Mutating a minibinder against a nitrite reductase

The target is a nitrite reductase from Lampropedia cohaerens, possibly just one domain of the enzyme. Its site combines an exposed strand with neighbouring loops bearing both hydrophobic and charged side chains.

Target sequence: MHTVAPDPGTASAGWQPICPLAEIWLNTGVCALVQGRQIAIFHLPDGRLFAIDNYDPKSCANVLSRGILGDIAGEPVVASPIYKQHYQLRTGTCMEDEAITLRTYTVEVRDGVVWINV

Starting binder, 76 residues: QTWEEARKEYFKLEDEVFEKYGNLMYSPKKNEGKPDQQVIDEVYEALEGFEDMSDEERENLFKSGYEKLKKLLEEN

In silico complex, binder last:
Amino acid sequence: MHTVAPDPGTASAGWQPICPLAEIWLNTGVCALVQGRQIAIFHLPDGRLFAIDNYDPKSCANVLSRGILGDIAGEPVVASPIYKQHYQLRTGTCMEDEAITLRTYTVEVRDGVVWINV
Amino acid sequence: QTWEEARKEYFKLEDEVFEKYGNLMYSPKKNEGKPDQQVIDEVYEALEGFEDMSDEERENLFKSGYEKLKKLLEEN
């Protein structure tokens, strides 16, 4: 790996405040525009938060925030609203086609506000 | 000419709506009363039955959503 030092701009400017946690209801997804990217953010029934790209390459459309949350074999997933294929929220991997992996984003809650590392 | 083309056009317009307002695509409660969001929500509700639609039904879904959303944008 040829990475000599962390990019100061990436480390410092990566975290972005999104919205109060209360604005993302349990068992729902929302989509945020962050630095020109559509990022889907999911608030699971157990309180965990996950963020992935909103773009579904199978559908060629930005739709994943509107997908159906679920659990397959202990892994939290979202099913695409169009073709219903499942993406693992932790890894971004499409369960039906492992060659497809969405970008995932680290999510934190700081003083009741959702932050995403872009 | 196919439902796939209609899908592409619809979601391109949906992206334009989202980018024009520059915010979260909020939880359903925050979208309540917004006419453009009502059109979008109706499309997603219909998509629950997407697998059972014919190609013509799929095409009509996306074209109808496109026309409704386009009309609202032109009225603004």

All structures and outcomes here are computed predictions, and none has been measured. The binder meets the site with two helices and their connecting loop. Each round mutates the reference, the best design so far, and is compared with it.

Round 1 introduces E14K in the first helix and E48H in the second, where the glutamates only graze target N62 and K84, respectively. The variant is predicted to bind much worse. K14 hydrogen-bonds to the target's N62 backbone and H48 meets its I68, but the binder shifts, losing packing against target Y83, W25 and P81. Those losses probably outweigh the gains.

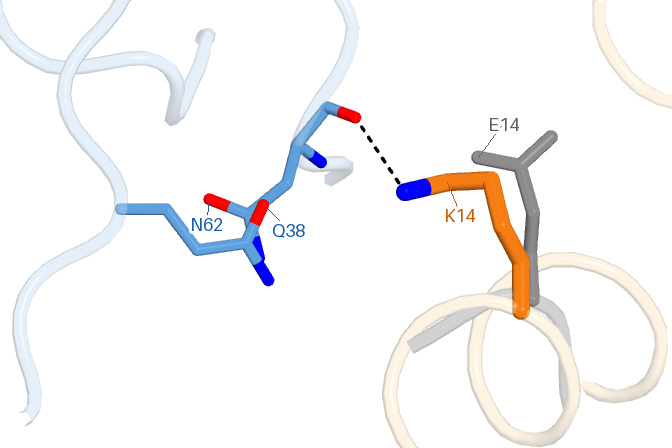
E14K near target Q38 and N62, with the old side chain gray, the new one orange and target residues blue. Dashes in these pictures mark polar contacts in a single prediction; a bond that most other predictions lack is treated as absent in the text.

Round 2 makes L24G and K29Q in the loop, where leucine rests on target C19 and lysine on W25. This design is predicted to bind better and becomes the reference. G24 forms a backbone hydrogen bond with target L33, Q29 keeps the tryptophan contact, and binder D15 and S27 gain packing. Glycine may let the loop settle against the strand, though neither mutation is tested alone.

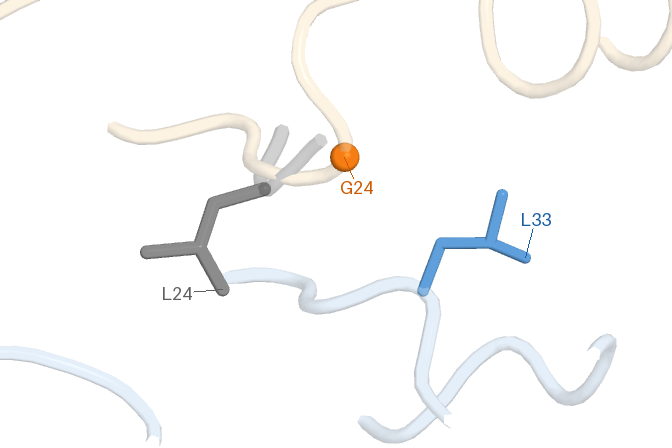
L24G beside target L33.

Round 3 pairs F18Q with E48R. F18, in the first helix, covers target C31, L33 and Q38, while E48 just brushes K84. The pair is predicted to bind worse. Both replacements make only glancing contact, so the likely cost is giving up the ring's packing with nothing in return.

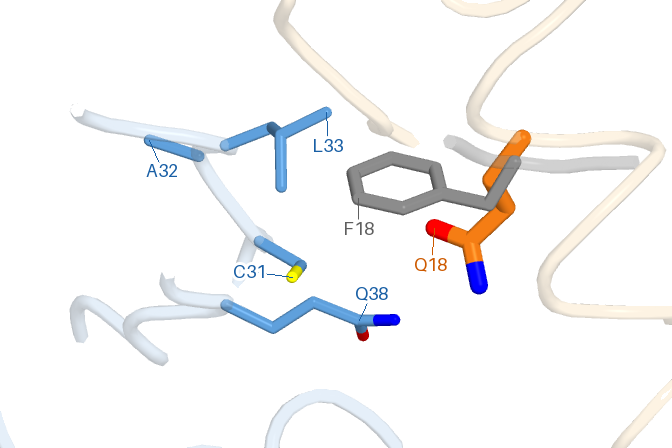
F18Q with target C31, A32, L33 and Q38.

In round 4, G24F and L47F replace two residues that hydrogen-bond through their backbones, the loop glycine to target L33 and the second-helix leucine to K84. Binding is predicted to be worse. Both bonds survive, and F47 adds packing on target P81 and I82, but binder D15 and M25 lose packing. The extra bulk may unsettle the fit.

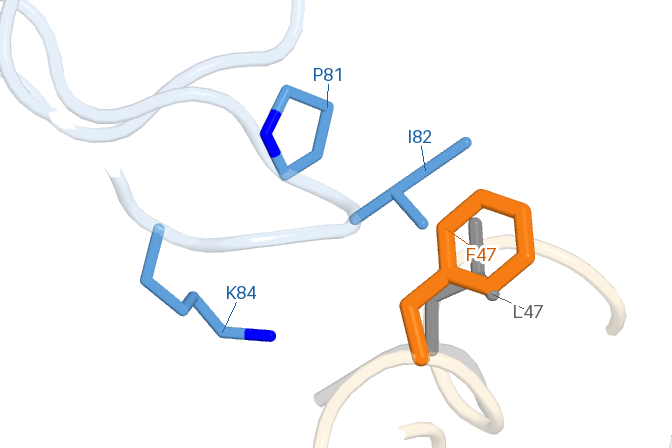
L47F with target P81, I82 and K84.

Round 5 tries F11M and Y44F, one in each helix. F11 sits on target A61, V63 and I82, and Y44 on V63, R66 and P81. The prediction is for much worse binding. F44 keeps the tyrosine's partners, whereas M11 moves to target Y55, and binder Y26 and Q37 lose their bonds to target R66. Vacating the hydrophobic patch under F11 is the likelier cause.

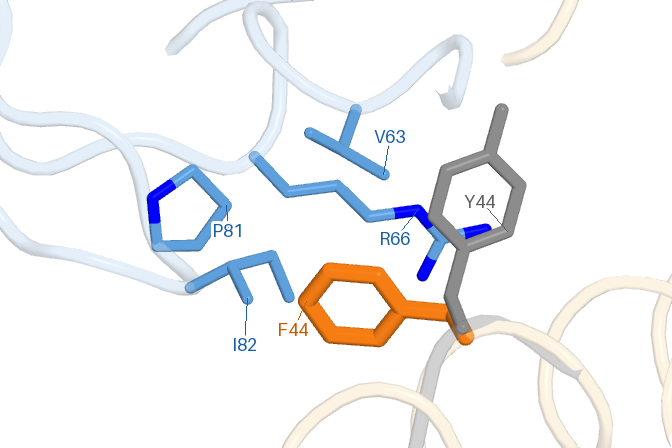
Y44F with target V63, R66, P81 and I82.

Round 6 brings Y26F and Q37R. Both original residues hydrogen-bond to target R66; the loop tyrosine also leans on it and pairs its backbone with target C31. The result is predicted to bind worse. F26 has no lasting contact, and R37 puts a positive charge near the target arginine, so lost bonds and repulsion may both contribute.

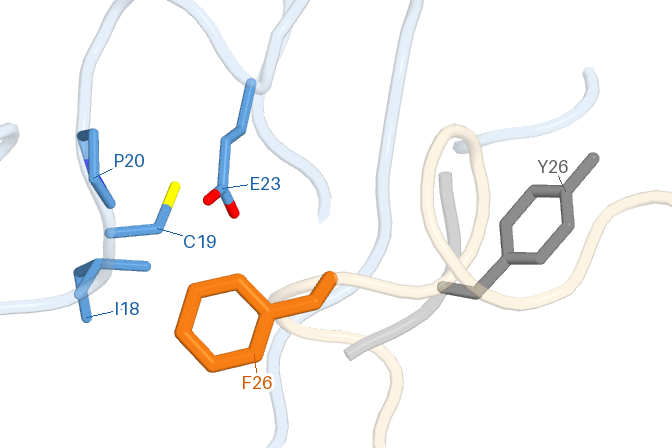
Y26F with target I18, C19, P20 and E23.

Round 7 combines F18S, removing the ring over target C31, L33 and Q38, with Y26E, replacing the tyrosine that contacts C31 and R66. Much worse binding is predicted. E26 keeps the backbone bond and forms a salt bridge with target R66, but S18 holds on to nothing. Serine is probably too short, and the new charge pair does not rescue the design.

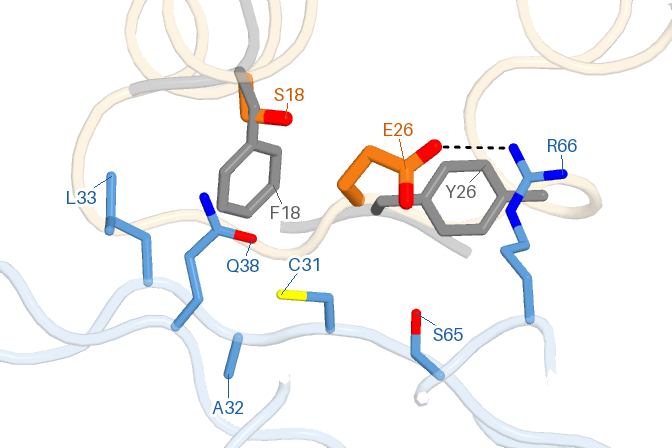
Y26E and F18S with target C31, L33, Q38 and R66.

Round 8 changes two helical phenylalanines with F11V and F50W. The first covers target A61, V63 and I82, the second I82 and Y83. This variant is predicted to bind much worse. V11 merely skims target N62, W50 retains only Y83, and binder L47 loses its bond to target K84. Both positions let go of target I82, suggesting that this hydrophobic contact matters.

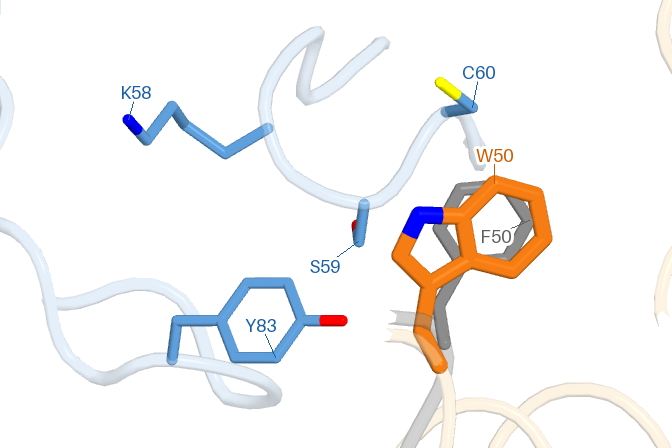
F50W with target K58, S59, C60 and Y83.

Round 9 applies G24L and Q29G to the loop residues that bond to target L33 and lie against W25. It is predicted to bind worse. L24 contacts target C19 and A32, and the strand bonds now come from binder N23 and M25, with the methionine leaving target C19 and V30. G29 hardly reaches the tryptophan. Either the rearranged loop or the missing side chain could be responsible.

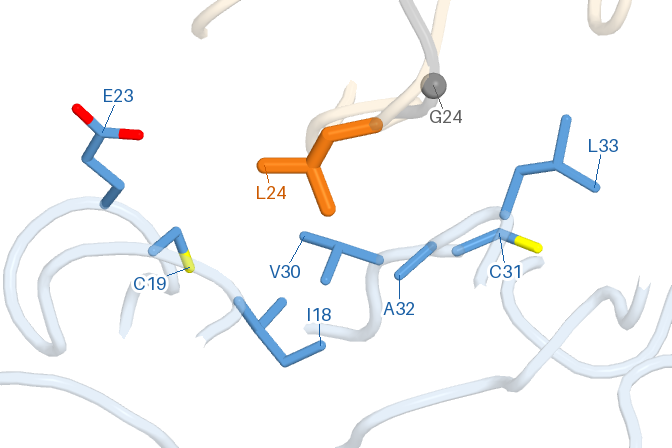
G24L with target C19, C31, A32 and L33.

Round 10 tests F11D, at the ring on target A61, V63 and I82, together with Q29L, at the glutamine on target W25. Binding is predicted to be much worse, and no reliable bound arrangement emerges. Burying aspartate against a hydrophobic patch would be costly, which fits the earlier replacements of F11.

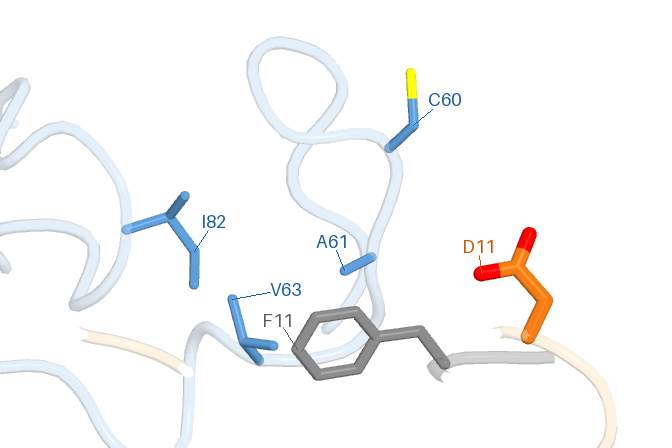
F11D with target C60, A61, V63 and I82.

Round 11 makes W3P and F18K in the first helix, where tryptophan lies on target Y83 and phenylalanine on C31, L33 and Q38. The design is predicted to bind better, and both mutations enter the reference. P3 has no stable contact, but K18 hydrogen-bonds to target Q38 and the N62 backbone. Binder R7 gains packing on target S59 and I82, and K8 on C60, while Y26 releases target R66. Lysine seems to reach acceptors that glutamine and serine missed, although the proline may also help the helix sit closer.

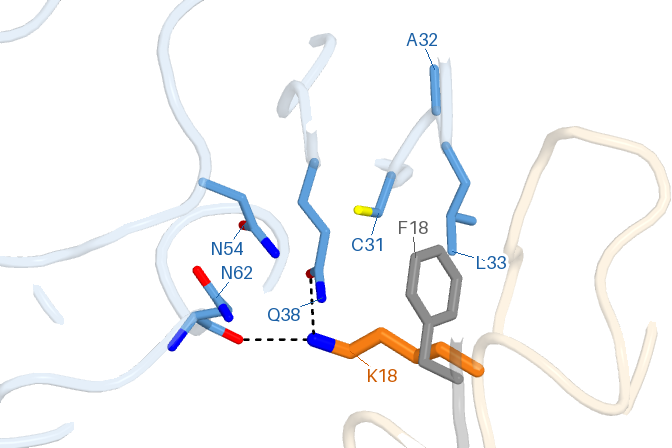
F18K with target C31, L33, Q38 and N62.

Round 12 introduces M25R and Y44N. The loop methionine rests on target C19 and V30, and the tyrosine spans V63, R66 and P81. The pair is predicted to bind much worse, with no dependable placement on the target. Putting polar groups in place of two packing side chains plausibly weakens both patches.

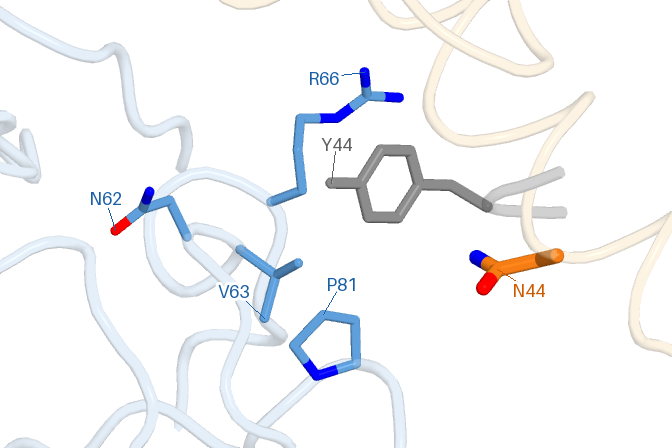
Y44N with target N62, V63, R66 and P81.

Round 13 alters the same contacts with M25V and Y44K. Again the prediction is much worse binding, without a trustworthy pose. Valine is hydrophobic but short, and lysine would face the positive target R66. Loss of the aromatic ring is common to both rounds, though position 25 may share the blame.

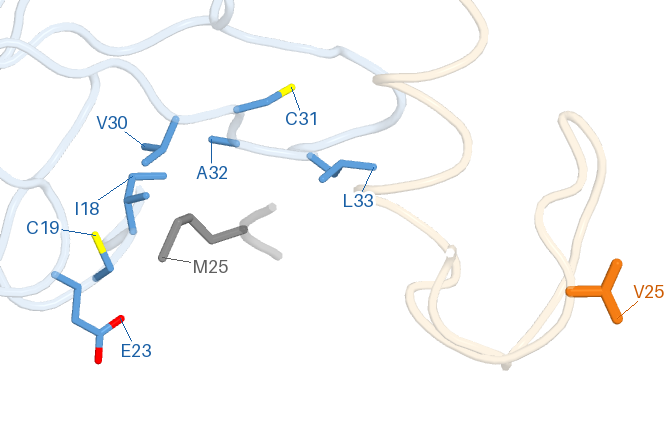
M25V with target C19, V30 and neighbouring residues.

Round 14 couples R7M with Q29G. In the first helix, R7 hydrogen-bonds to the target's S59 backbone and Y83 and lies against I82; Q29 touches target W25. This one is predicted to bind much worse. M7 keeps only the isoleucine contact, G29 loses its partner, and the binder shifts, breaking its K30 salt bridge with target E23. Loosening two separate parts of the interface together may be too much.

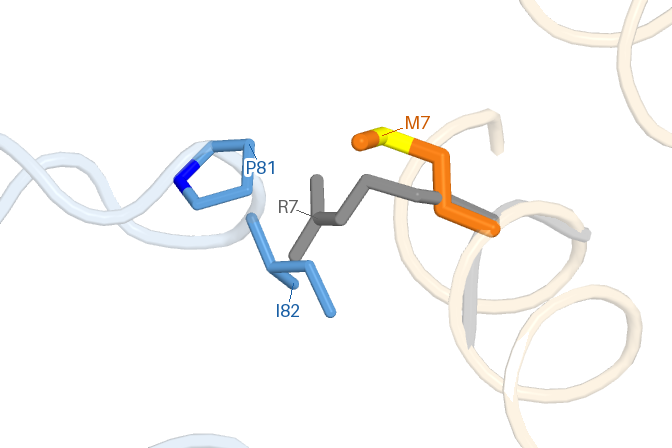
R7M with target P81 and I82.

Round 15 again takes away the arginine's bonds with R7M, now alongside M25I at the methionine on target C19 and V30. Predicted binding is about the same, and the reference stays. M7 touches target I82, and I25 covers target I18 and C19. The arginine is therefore not indispensable, unless isoleucine is compensating, which points toward Q29G or the combination in the previous round.

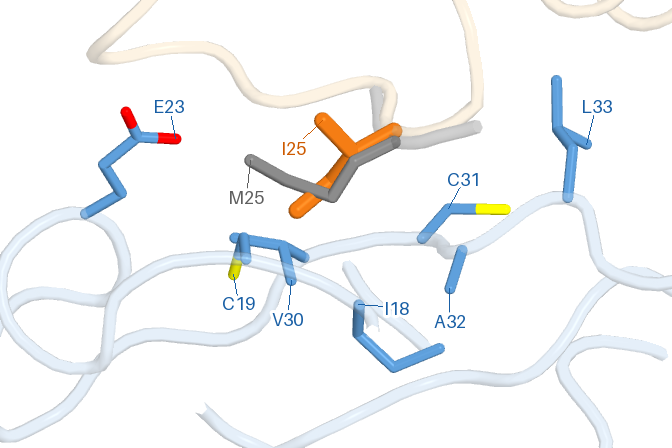
M25I with target I18, C19 and V30.

Round 16 makes G24F and K30Y in the loop, where glycine bonds to target L33 and lysine forms a salt bridge with E23. The variant is predicted to bind worse. F24 touches target A32 but lacks the backbone bond, and Y30 lies against the glutamate without pairing charges. Packing appears to be a poor substitute for these polar contacts.

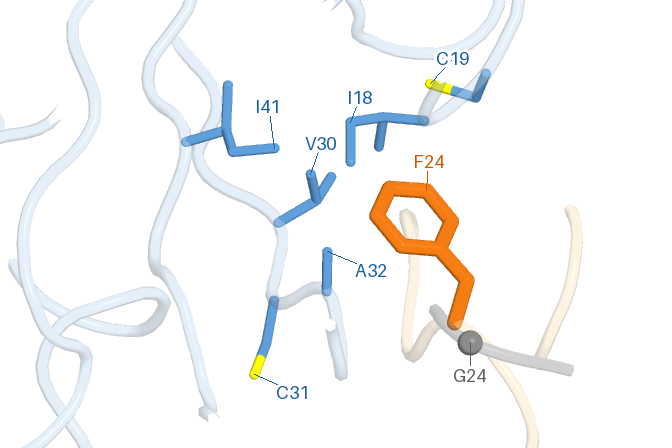
G24F with target C19, V30, C31 and A32.

Round 17 joins R7M, at the arginine on target S59, I82 and Y83, with Y26K, at the tyrosine whose remaining partner is target C31. Much worse binding is predicted, and the pose is unreliable. Since R7M was tolerated once, suspicion falls on the lysine, perhaps because it sits near target R66.

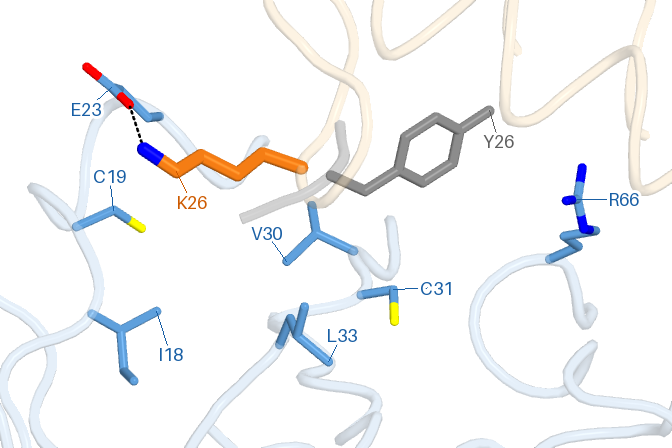
Y26K with target C31, L33 and R66.

The best design comes from round 11 and carries W3P, F18K, L24G and K29Q. It is predicted to bind much better than the start, with a confidently modelled interface.

Final sequence: QTPEEARKEYFKLEDEVKEKYGNGMYSPQKNEGKPDQQVIDEVYEALEGFEDMSDEERENLFKSGYEKLKKLLEEN

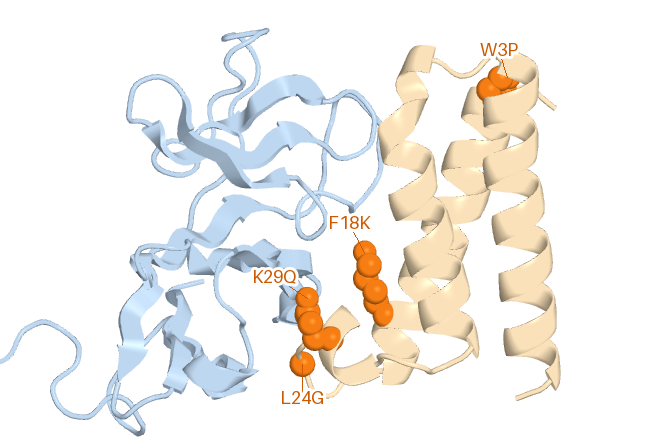
The final complex, with the target pale blue, the binder pale orange and side chains that differ from the start as orange spheres.

Because mutations came in pairs, individual preferences remain inferences. The predictions favor aromatic rings at binder positions 11, 44 and 50, covering the target surface formed by A61, V63, P81, I82 and Y83. Polar contacts border this core: binder D15 and K18 with target Q38 and N62, D41 with target R66, K30 with target E23, and the L47 backbone with target K84. Binder R7 bonds to target S59 and Y83 but can give way to methionine in one context.

In the binder's loop, they favor glycine at 24 and tyrosine at 26, whose backbones pair with target L33 and C31, methionine or isoleucine at 25 against target C19, and glutamine at 29 against target W25. The changes to avoid are bulk at 24, glycine at 29, a short side chain at 18, replacing the ring at 11 or putting a non-aromatic residue at 44, and adding positive charge beside target R66.